The surface we are looking at is mostly helical, and it belongs to a Burkholderiales protein, the lysozyme inhibitor LprI-like N-terminal domain-containing protein. It presents an acidic patch, a pair of neighboring arginines, several histidines and asparagines, and some nonpolar side chains near a loop. An 81-residue minibinder covers it, chiefly with two helices.

Here is the target: MSGFYRAAAMIAACVLGVSNALAQTPAASGATVPVCDHTCLHALNQQMSQLYRAELARTQGTIGERRLIHAQNLWRRYTNADCMFRLGPQRTGGPDWVTQEDSCLAAHVQRRITALQGFDDCRRHGDCPAIGPVWGGGAP

And here is the starting binder: MSAWDQLSDRNRYLFRQMLALLKDDPDDAEAELDDVESFAERIGLPVSPVSDDAKRRLVEALKANAGDPAVAFDLFVDAYQ

Structure prediction before any mutation:
Amino acid sequence: MSGFYRAAAMIAACVLGVSNALAQTPAASGATVPVCDHTCLHALNQQMSQLYRAELARTQGTIGERRLIHAQNLWRRYTNADCMFRLGPQRTGGPDWVTQEDSCLAAHVQRRITALQGFDDCRRHGDCPAIGPVWGGGAP
Amino acid sequence: MSAWDQLSDRNRYLFRQMLALLKDDPDDAEAELDDVESFAERIGLPVSPVSDDAKRRLVEALKANAGDPAVAFDLFVDAYQ
Repeated sequence: MSGFYRAAAMIAACVLGVSNALAQTPAASGATVPVCDHTCLHALNQQMSQLYRAELARTQGTIGERRLIHAQNLWRRYTNADCMFRLGPQRTGGPDWVTQEDSCLAAHVQRRITALQGFDDCRRHGDCPAIGPVWGGGAP
Repeated sequence: MSAWDQLSDRNRYLFRQMLALLKDDPDDAEAELDDVESFAERIGLPVSPVSDDAKRRLVEALKANAGDPAVAFDLFVDAYQ
């Protein structure tokens, strides 16, 4: 229900993730870490978890389910390692280390949310590539 | 008062995420050692180096206790003190 209602109410959301993507200038150089505390990070993780579980349900019983689980776990490990490389361990960091780690993790989670949303977009448009779910948006 | 109760809400949440990760992907033992080391570094541990063998034993203990994060975290601290 909410998906169709969102689509119908979103004649303006044919402004689409495109306007949101344009309004969200991506961290243009990759050097910017968004300010996000632990409450913000927790909310982003909840959003990501909901999208991930929805995709697990859609791929249930197929090889896609196992591939998605594996990809999500590799993504989490990559995320933890990337933020540790950028920031170092807490004992060598300054008083802002926790906020900096939250922001680093949140930036990764935001990008993962976009990727997970992309699986639904190609299904709604009927243009998913034949070889598996990918970020859609092209004509058939 | 347990070590678990003394963690921030943030670190309790992140520890639960680590426990879930250890349970979800059993195929990469090296990555599991990195998971526990990364969390230790996140909370300002270790004071002294921890051997890979001790980390392997810790990973198995955490998996066995993933349903009780307070017990799991006591085991974690014991391994890294």

Every structure and every change in binding we discuss is computed, with nothing measured in a lab. A script chooses the swaps, and each mutant is built on the best binder so far, which we will call the working design.

## Mutant 1: position 17

Bearing the glutamine 17 to aspartate swap, the binder is predicted to bind far less strongly. Gln17, in the binder's first helix, only brushes the target's Asn45 and Arg76, yet with aspartate the binder cannot be placed reliably. Aspartate is shorter and less suited to a helix, but such light contacts do not explain so large a loss. We keep glutamine.

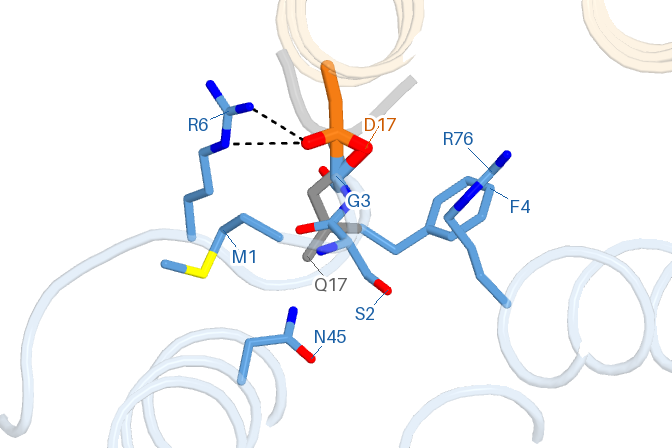
Glutamine 17 to aspartate, with the old side chain in gray, the new one in orange, and target residues, including Asn45 and Arg76, in blue. The close-ups each come from a single predicted structure, whose polar contacts are dashed; the discussion ignores those that don't recur across predictions.

## Mutant 2: positions 10 and 24

Arginine 10 to isoleucine and aspartate 24 to tyrosine, placed together in the working design, shift predicted binding sharply for the worse. Arg10, in the first helix, lies against the target's His38, Val98 and Asp102 and forms salt bridges with Glu101 and Asp102. Asp24, in a binder loop, grazes the target's Ile69 and Asn73. The mutant has no dependable bound arrangement and is dropped. We might suspect the lost charge, but this pair cannot apportion the blame.

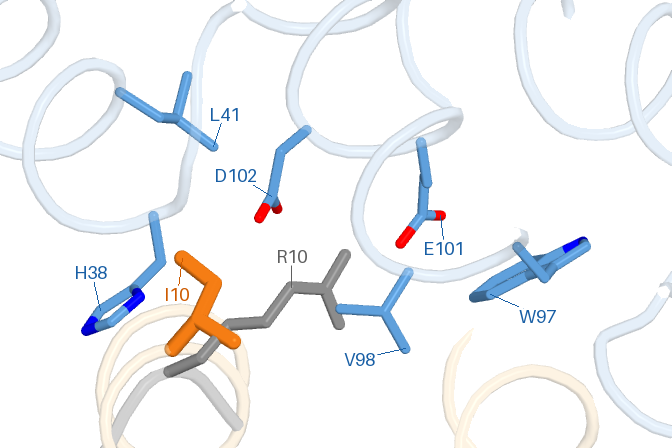
Arginine 10 to isoleucine, overlaid on the earlier design's pose, near target His38, Val98, Glu101 and Asp102.

## Mutant 3: position 10

For arginine 10 to phenylalanine alone, the computed verdict is strongly detrimental. Again no trustworthy complex emerges. An aromatic ring offers bulk for packing but cannot pair with the target's Glu101 and Asp102, which suggests that bulk is not enough here. Arginine stays.

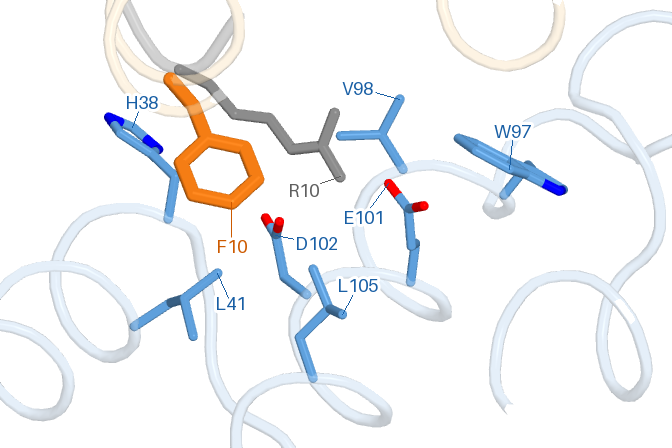
Arginine 10 to phenylalanine, overlaid on the earlier design's pose, near target His38, Val98, Glu101 and Asp102.

## Mutant 4: position 23

Computed against the working design, lysine 23 to methionine comes out positive for binding. Neither side chain makes a lasting contact with the target from this first-helix position, so the contacts do not explain the gain. Methionine may help the binder hold its own shape, though that is a guess. We carry Met23 forward.

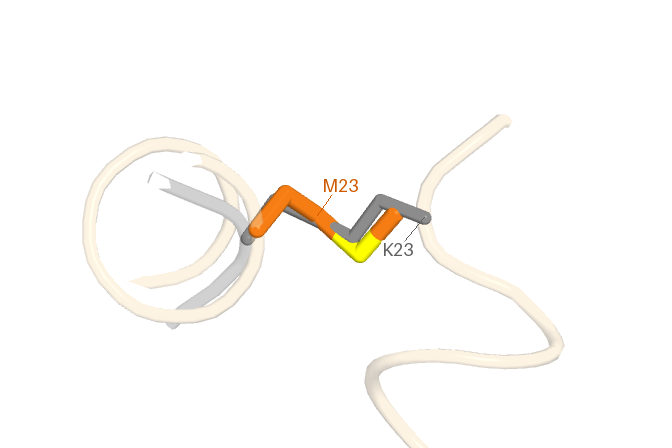
Lysine 23 to methionine, with no target residue near enough to draw.

## Mutant 5: position 41

After glutamate 41 to arginine, modelled binding deteriorates greatly. Glu41, in the second helix, rests on the target's Met84 and Pro89 and shares a backbone-to-backbone hydrogen bond with Gln90. With arginine, the binder's position becomes uncertain. Either residue could supply the backbone bond, so the trouble may be a longer, positive side chain near the target's Arg91. Glutamate stays.

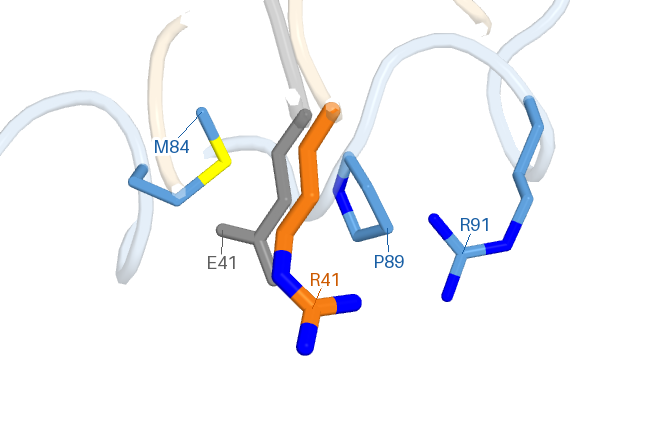
Glutamate 41 to arginine, overlaid on the earlier design's pose, near target Met84, Pro89 and Arg91.

## Mutant 6: positions 21 and 47

According to the prediction, leucine 21 to glutamate with valine 47 to proline binds far worse than the working design. Leu21, in the first helix, nestles against the target's Asn73, Arg76 and Arg77. Glutamate keeps only Arg76, adding a salt bridge to it. Loop position 47 skims the target's Arg91 either way, while the binder's Arg42 loses its packing on target Trp97. Lost packing may outweigh the new charge pair, or proline may distort the loop. We take neither swap.

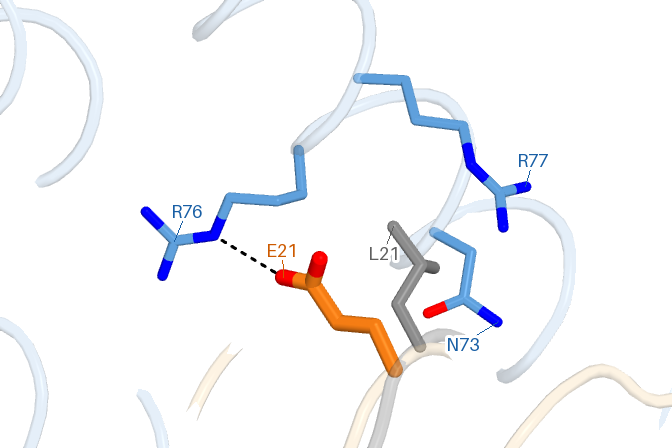
Leucine 21 to glutamate, beside target Asn73, Arg76 and Arg77.

## Mutant 7: position 42

With arginine 42 to glutamine, the binder is expected to bind much less strongly. From the second helix, Arg42 hydrogen-bonds to the target's Asn80, leans on Trp97 and Glu101, and forms a salt bridge with that glutamate. The mutant finds no convincing placement. Glutamine can still make hydrogen bonds, so charge and reach are probably what it lacks. We retain arginine.

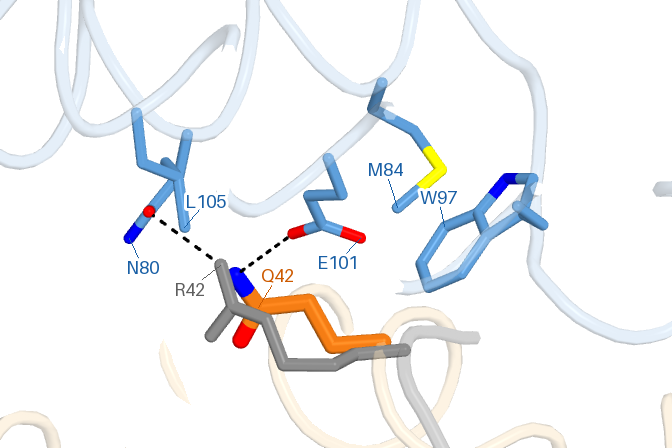
Arginine 42 to glutamine, with target Asn80, Trp97 and Glu101.

## Mutant 8: position 13

Putting tyrosine 13 to lysine into the working design gives a large unfavorable shift in predicted binding. Tyr13, in the first helix, sits against the target's His42 and Asn45; with lysine, we have no reliable complex to inspect. A broad ring plausibly covers these residues better than a flexible, charged chain. Tyrosine stays.

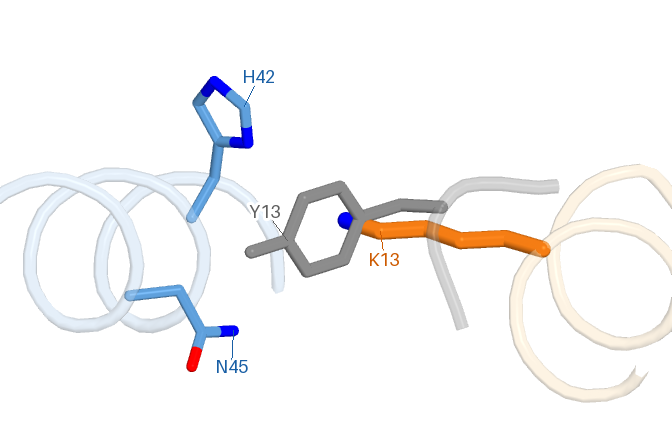
Tyrosine 13 to lysine, with target His42 and Asn45.

## Mutant 9: position 24

The computed verdict on aspartate 24 to serine is beneficial. Where aspartate only grazes the target's Asn73, serine makes a hydrogen bond to it. Nearby, the binder's Leu21 gains a backbone hydrogen bond to target Arg77, and its Pro26 settles against target His70, although its Asp25 gives up a salt bridge with Arg77. The small hydroxyl side chain seems to let this loop seat better. Ser24 joins the working design.

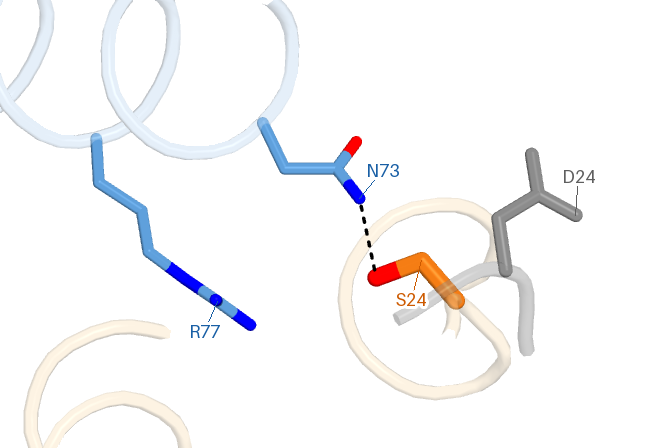
Aspartate 24 to serine, beside target Asn73 and Arg77.

## Mutant 10: position 35

Aspartate 35 to tyrosine, computed against the working design, is strongly negative for binding. Asp35, in the second helix, forms a salt bridge with the target's Arg77, and with tyrosine the docking is unresolved. Losing the charge, adding a bulky ring, or both could be responsible. We keep aspartate.

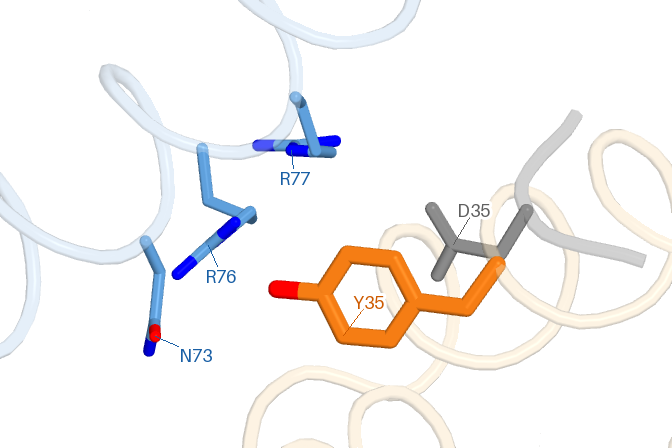
Aspartate 35 to tyrosine, with target Asn73, Arg76 and Arg77.

## Mutant 11: positions 38 and 48

After serine 38 to isoleucine and serine 48 to glutamate, predicted binding improves. Ser38, in the second helix, scarcely reaches the target's Met84, whereas isoleucine fits against Asn80, Ala81 and Met84. The binder's Asp35 also gains packing on target Arg77. Loop position 48 has no persistent target contact before or after. Filling a partly nonpolar patch is the natural explanation, but neither swap is tested alone. Both go forward.

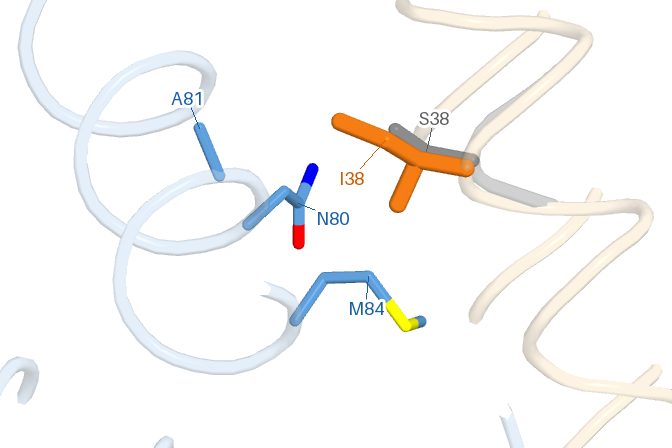
Serine 38 to isoleucine, beside target Asn80, Ala81 and Met84.

## Mutant 12: position 9

The prediction has aspartate 9 to glutamine binding about as well as the working design. Asp9, in the first helix, has a glancing contact with the target's His38, and glutamine has no steady one. That touch apparently contributes little, and we leave Asp9 in place.

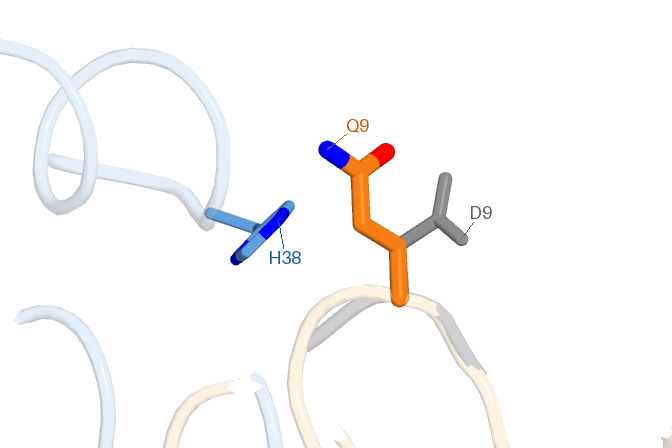
Aspartate 9 to glutamine, near target His38.

## Mutant 13: position 45

Bearing leucine 45 to lysine, the binder has essentially unchanged predicted binding strength. Leu45, in a loop, just skims the target's Arg91. Lysine holds no contact, and the binder's Asp35 loses its packing on target Arg77. Neither loss seems costly, but with nothing gained we keep leucine.

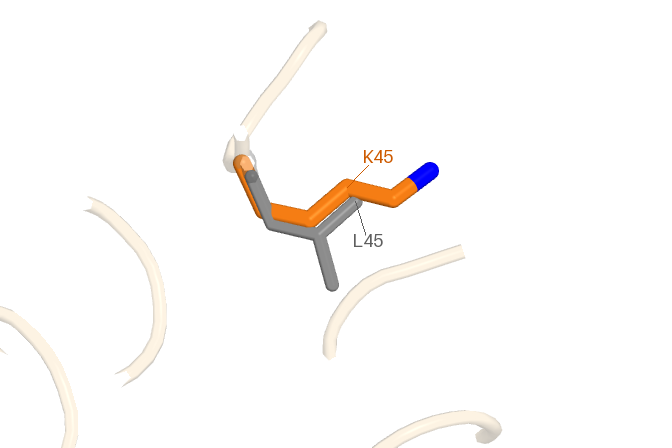
Leucine 45 to lysine, with no target residue close enough to show.

## Mutant 14: position 35

Aspartate 35 to glutamate, placed in the working design, shifts modelled binding unfavorably. Glutamate still lies against the target's Arg77 and adds a hydrogen bond to Asn80, but the salt bridge disappears, as does the backbone hydrogen bond from binder Leu21 to Arg77. The charge is the same, so the extra carbon probably misplaces it. Aspartate stays.

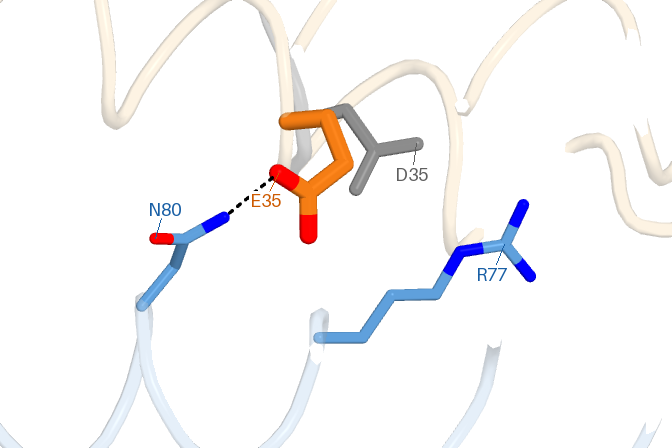
Aspartate 35 to glutamate, beside target Arg77 and Asn80.

## Mutant 15: position 24

For serine 24 to glutamine, the predicted effect is detrimental. The hydrogen bond to the target's Asn73 fades to a faint touch, although the binder's Asp25 now rests on that residue. Taken with aspartate's showing here, this suggests that the loop needs a short hydrogen-bonding group, beyond mere polarity. We keep serine.

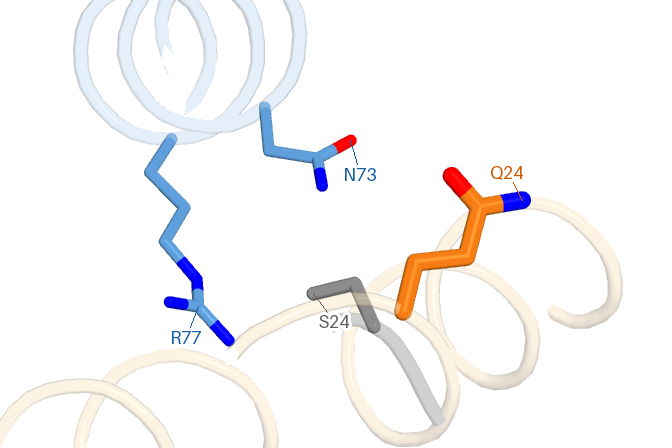
Serine 24 to glutamine, beside target Asn73 and Arg77.

## Mutant 16: position 10

Computed against the working design, arginine 10 to lysine is heavily negative for binding. Lysine preserves the salt bridges with the target's Glu101 and Asp102, but trades packing on His38, Val98 and Asp102 for Leu41. The binder's Gln17 also loses a hydrogen bond that it has by now formed with target Arg76. Charge alone appears insufficient; arginine's broad, flat tip likely matters too. Arginine stays.

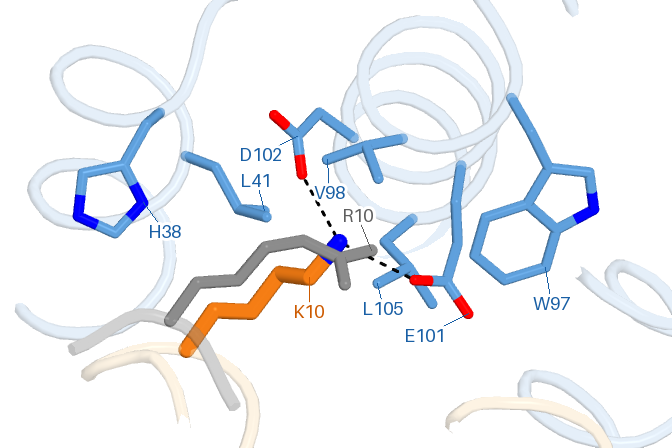
Arginine 10 to lysine, among target His38, Leu41, Val98, Glu101 and Asp102.

## Mutant 17: position 14

After leucine 14 to arginine, predicted binding deteriorates. Leu14, in the first helix, has no regular target contact, while arginine forms salt bridges with the target's Glu101 and Asp102. But binder Arg10 loses packing on Asp102, binder Gln17 its hydrogen bond to target Arg76, and binder Ile38 its packing on target Met84. The newcomer may be crowding a patch that is already served. We keep leucine.

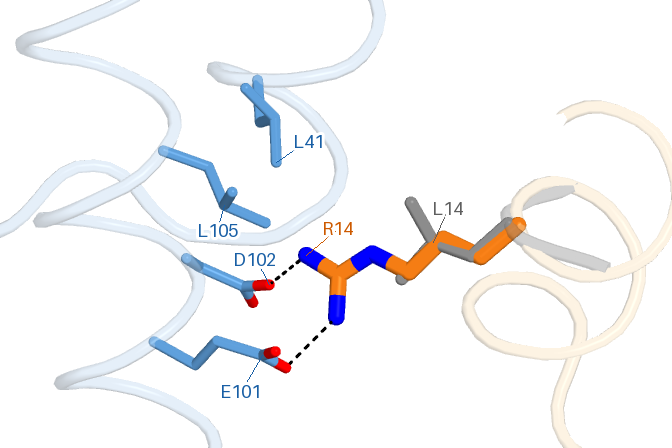
Leucine 14 to arginine, near target Leu41, Glu101, Asp102 and Leu105.

## Mutant 18: positions 10 and 41

According to the prediction, arginine 10 to phenylalanine with glutamate 41 to tryptophan binds far worse than the working design. Large rings replace the residue on the target's acidic patch and the one on its Met84 and Pro89, and no credible complex results. Phenylalanine is already damaging alone in an earlier design, so we cannot judge the tryptophan separately. Both swaps are dropped.

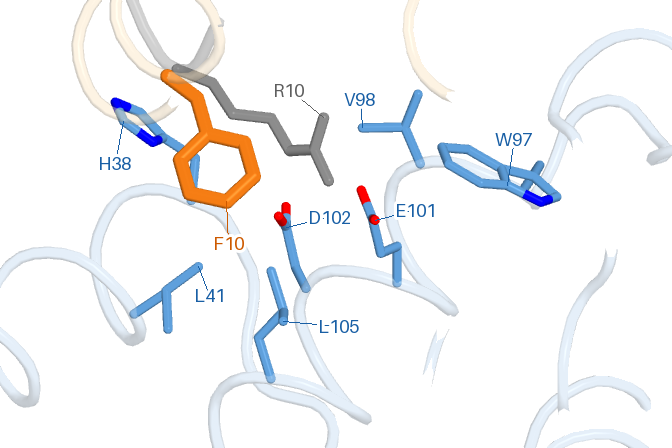
Arginine 10 to phenylalanine, overlaid on the earlier design's pose, among target His38, Trp97, Val98, Glu101 and Asp102.

## Mutant 19: position 42

Carrying arginine 42 to glutamate, the binder is predicted to bind far less strongly. Glutamate still lies against the target's Trp97 and Glu101, but the hydrogen bond to Asn80 is gone and like charges now meet at Glu101. The binder's Tyr13 gains packing on target His38 and a hydrogen bond to Asn45, while its Leu21, Asp35 and Ile38 lose packing on target Asn73, Arg77 and Met84, respectively. Repulsion probably contributes, but neutral glutamine also fares badly, pointing to a need for arginine's charge or reach. Arginine stays.

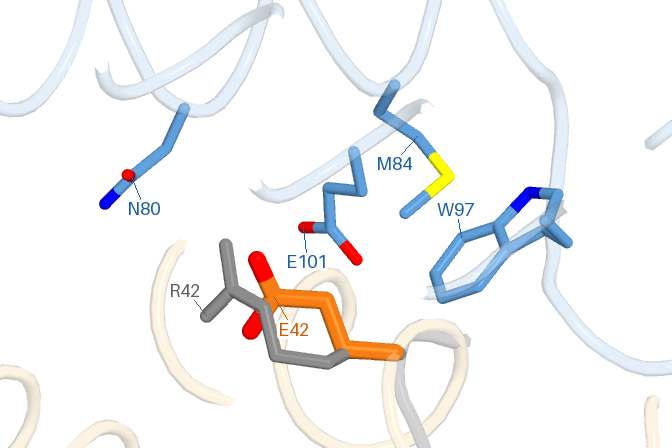
Arginine 42 to glutamate, beside target Asn80, Met84, Trp97 and Glu101.

## The design and its target

The best design overall carries lysine 23 to methionine, aspartate 24 to serine, serine 38 to isoleucine and serine 48 to glutamate, and is predicted to bind far better than the starting binder.

Here is its sequence: MSAWDQLSDRNRYLFRQMLALLMSDPDDAEAELDDVEIFAERIGLPVEPVSDDAKRRLVEALKANAGDPAVAFDLFVDAYQ

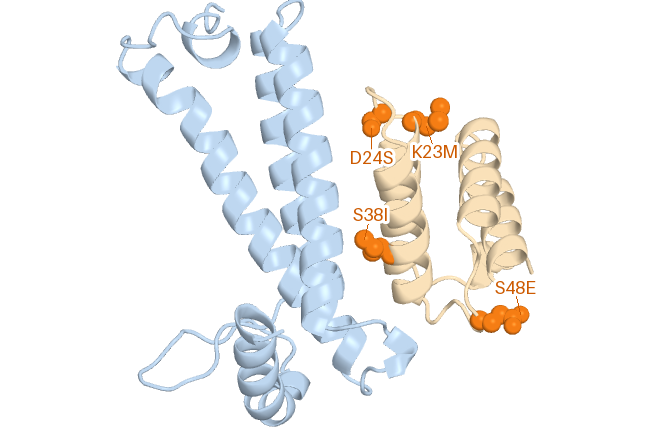
The whole final complex, with the target in pale blue, the binder in pale orange, and side chains that differ from the start as orange spheres.

So what does this target want? The predictions favor arginines at binder positions 10 and 42, combining charge with packing around the target's Glu101 and Asp102, and a short acid at 35 to meet its Arg77. They favor tyrosine at 13 against the target's His42 and Asn45, glutamine at 17 by its Arg76, serine at 24 for its Asn73, and glutamate at 41 beside its Met84 and Pro89. Nonpolar side chains at 21 and 38 also look suitable, though that evidence comes from paired swaps, and methionine at 23 helps for reasons the contacts do not reveal.

The predictions argue against replacing either arginine, even with lysine at 10, against larger side chains at 24 and 35, and against arginine at 14 or 41. On this surface, they give us reason to distrust a new salt bridge that comes at the expense of existing packing.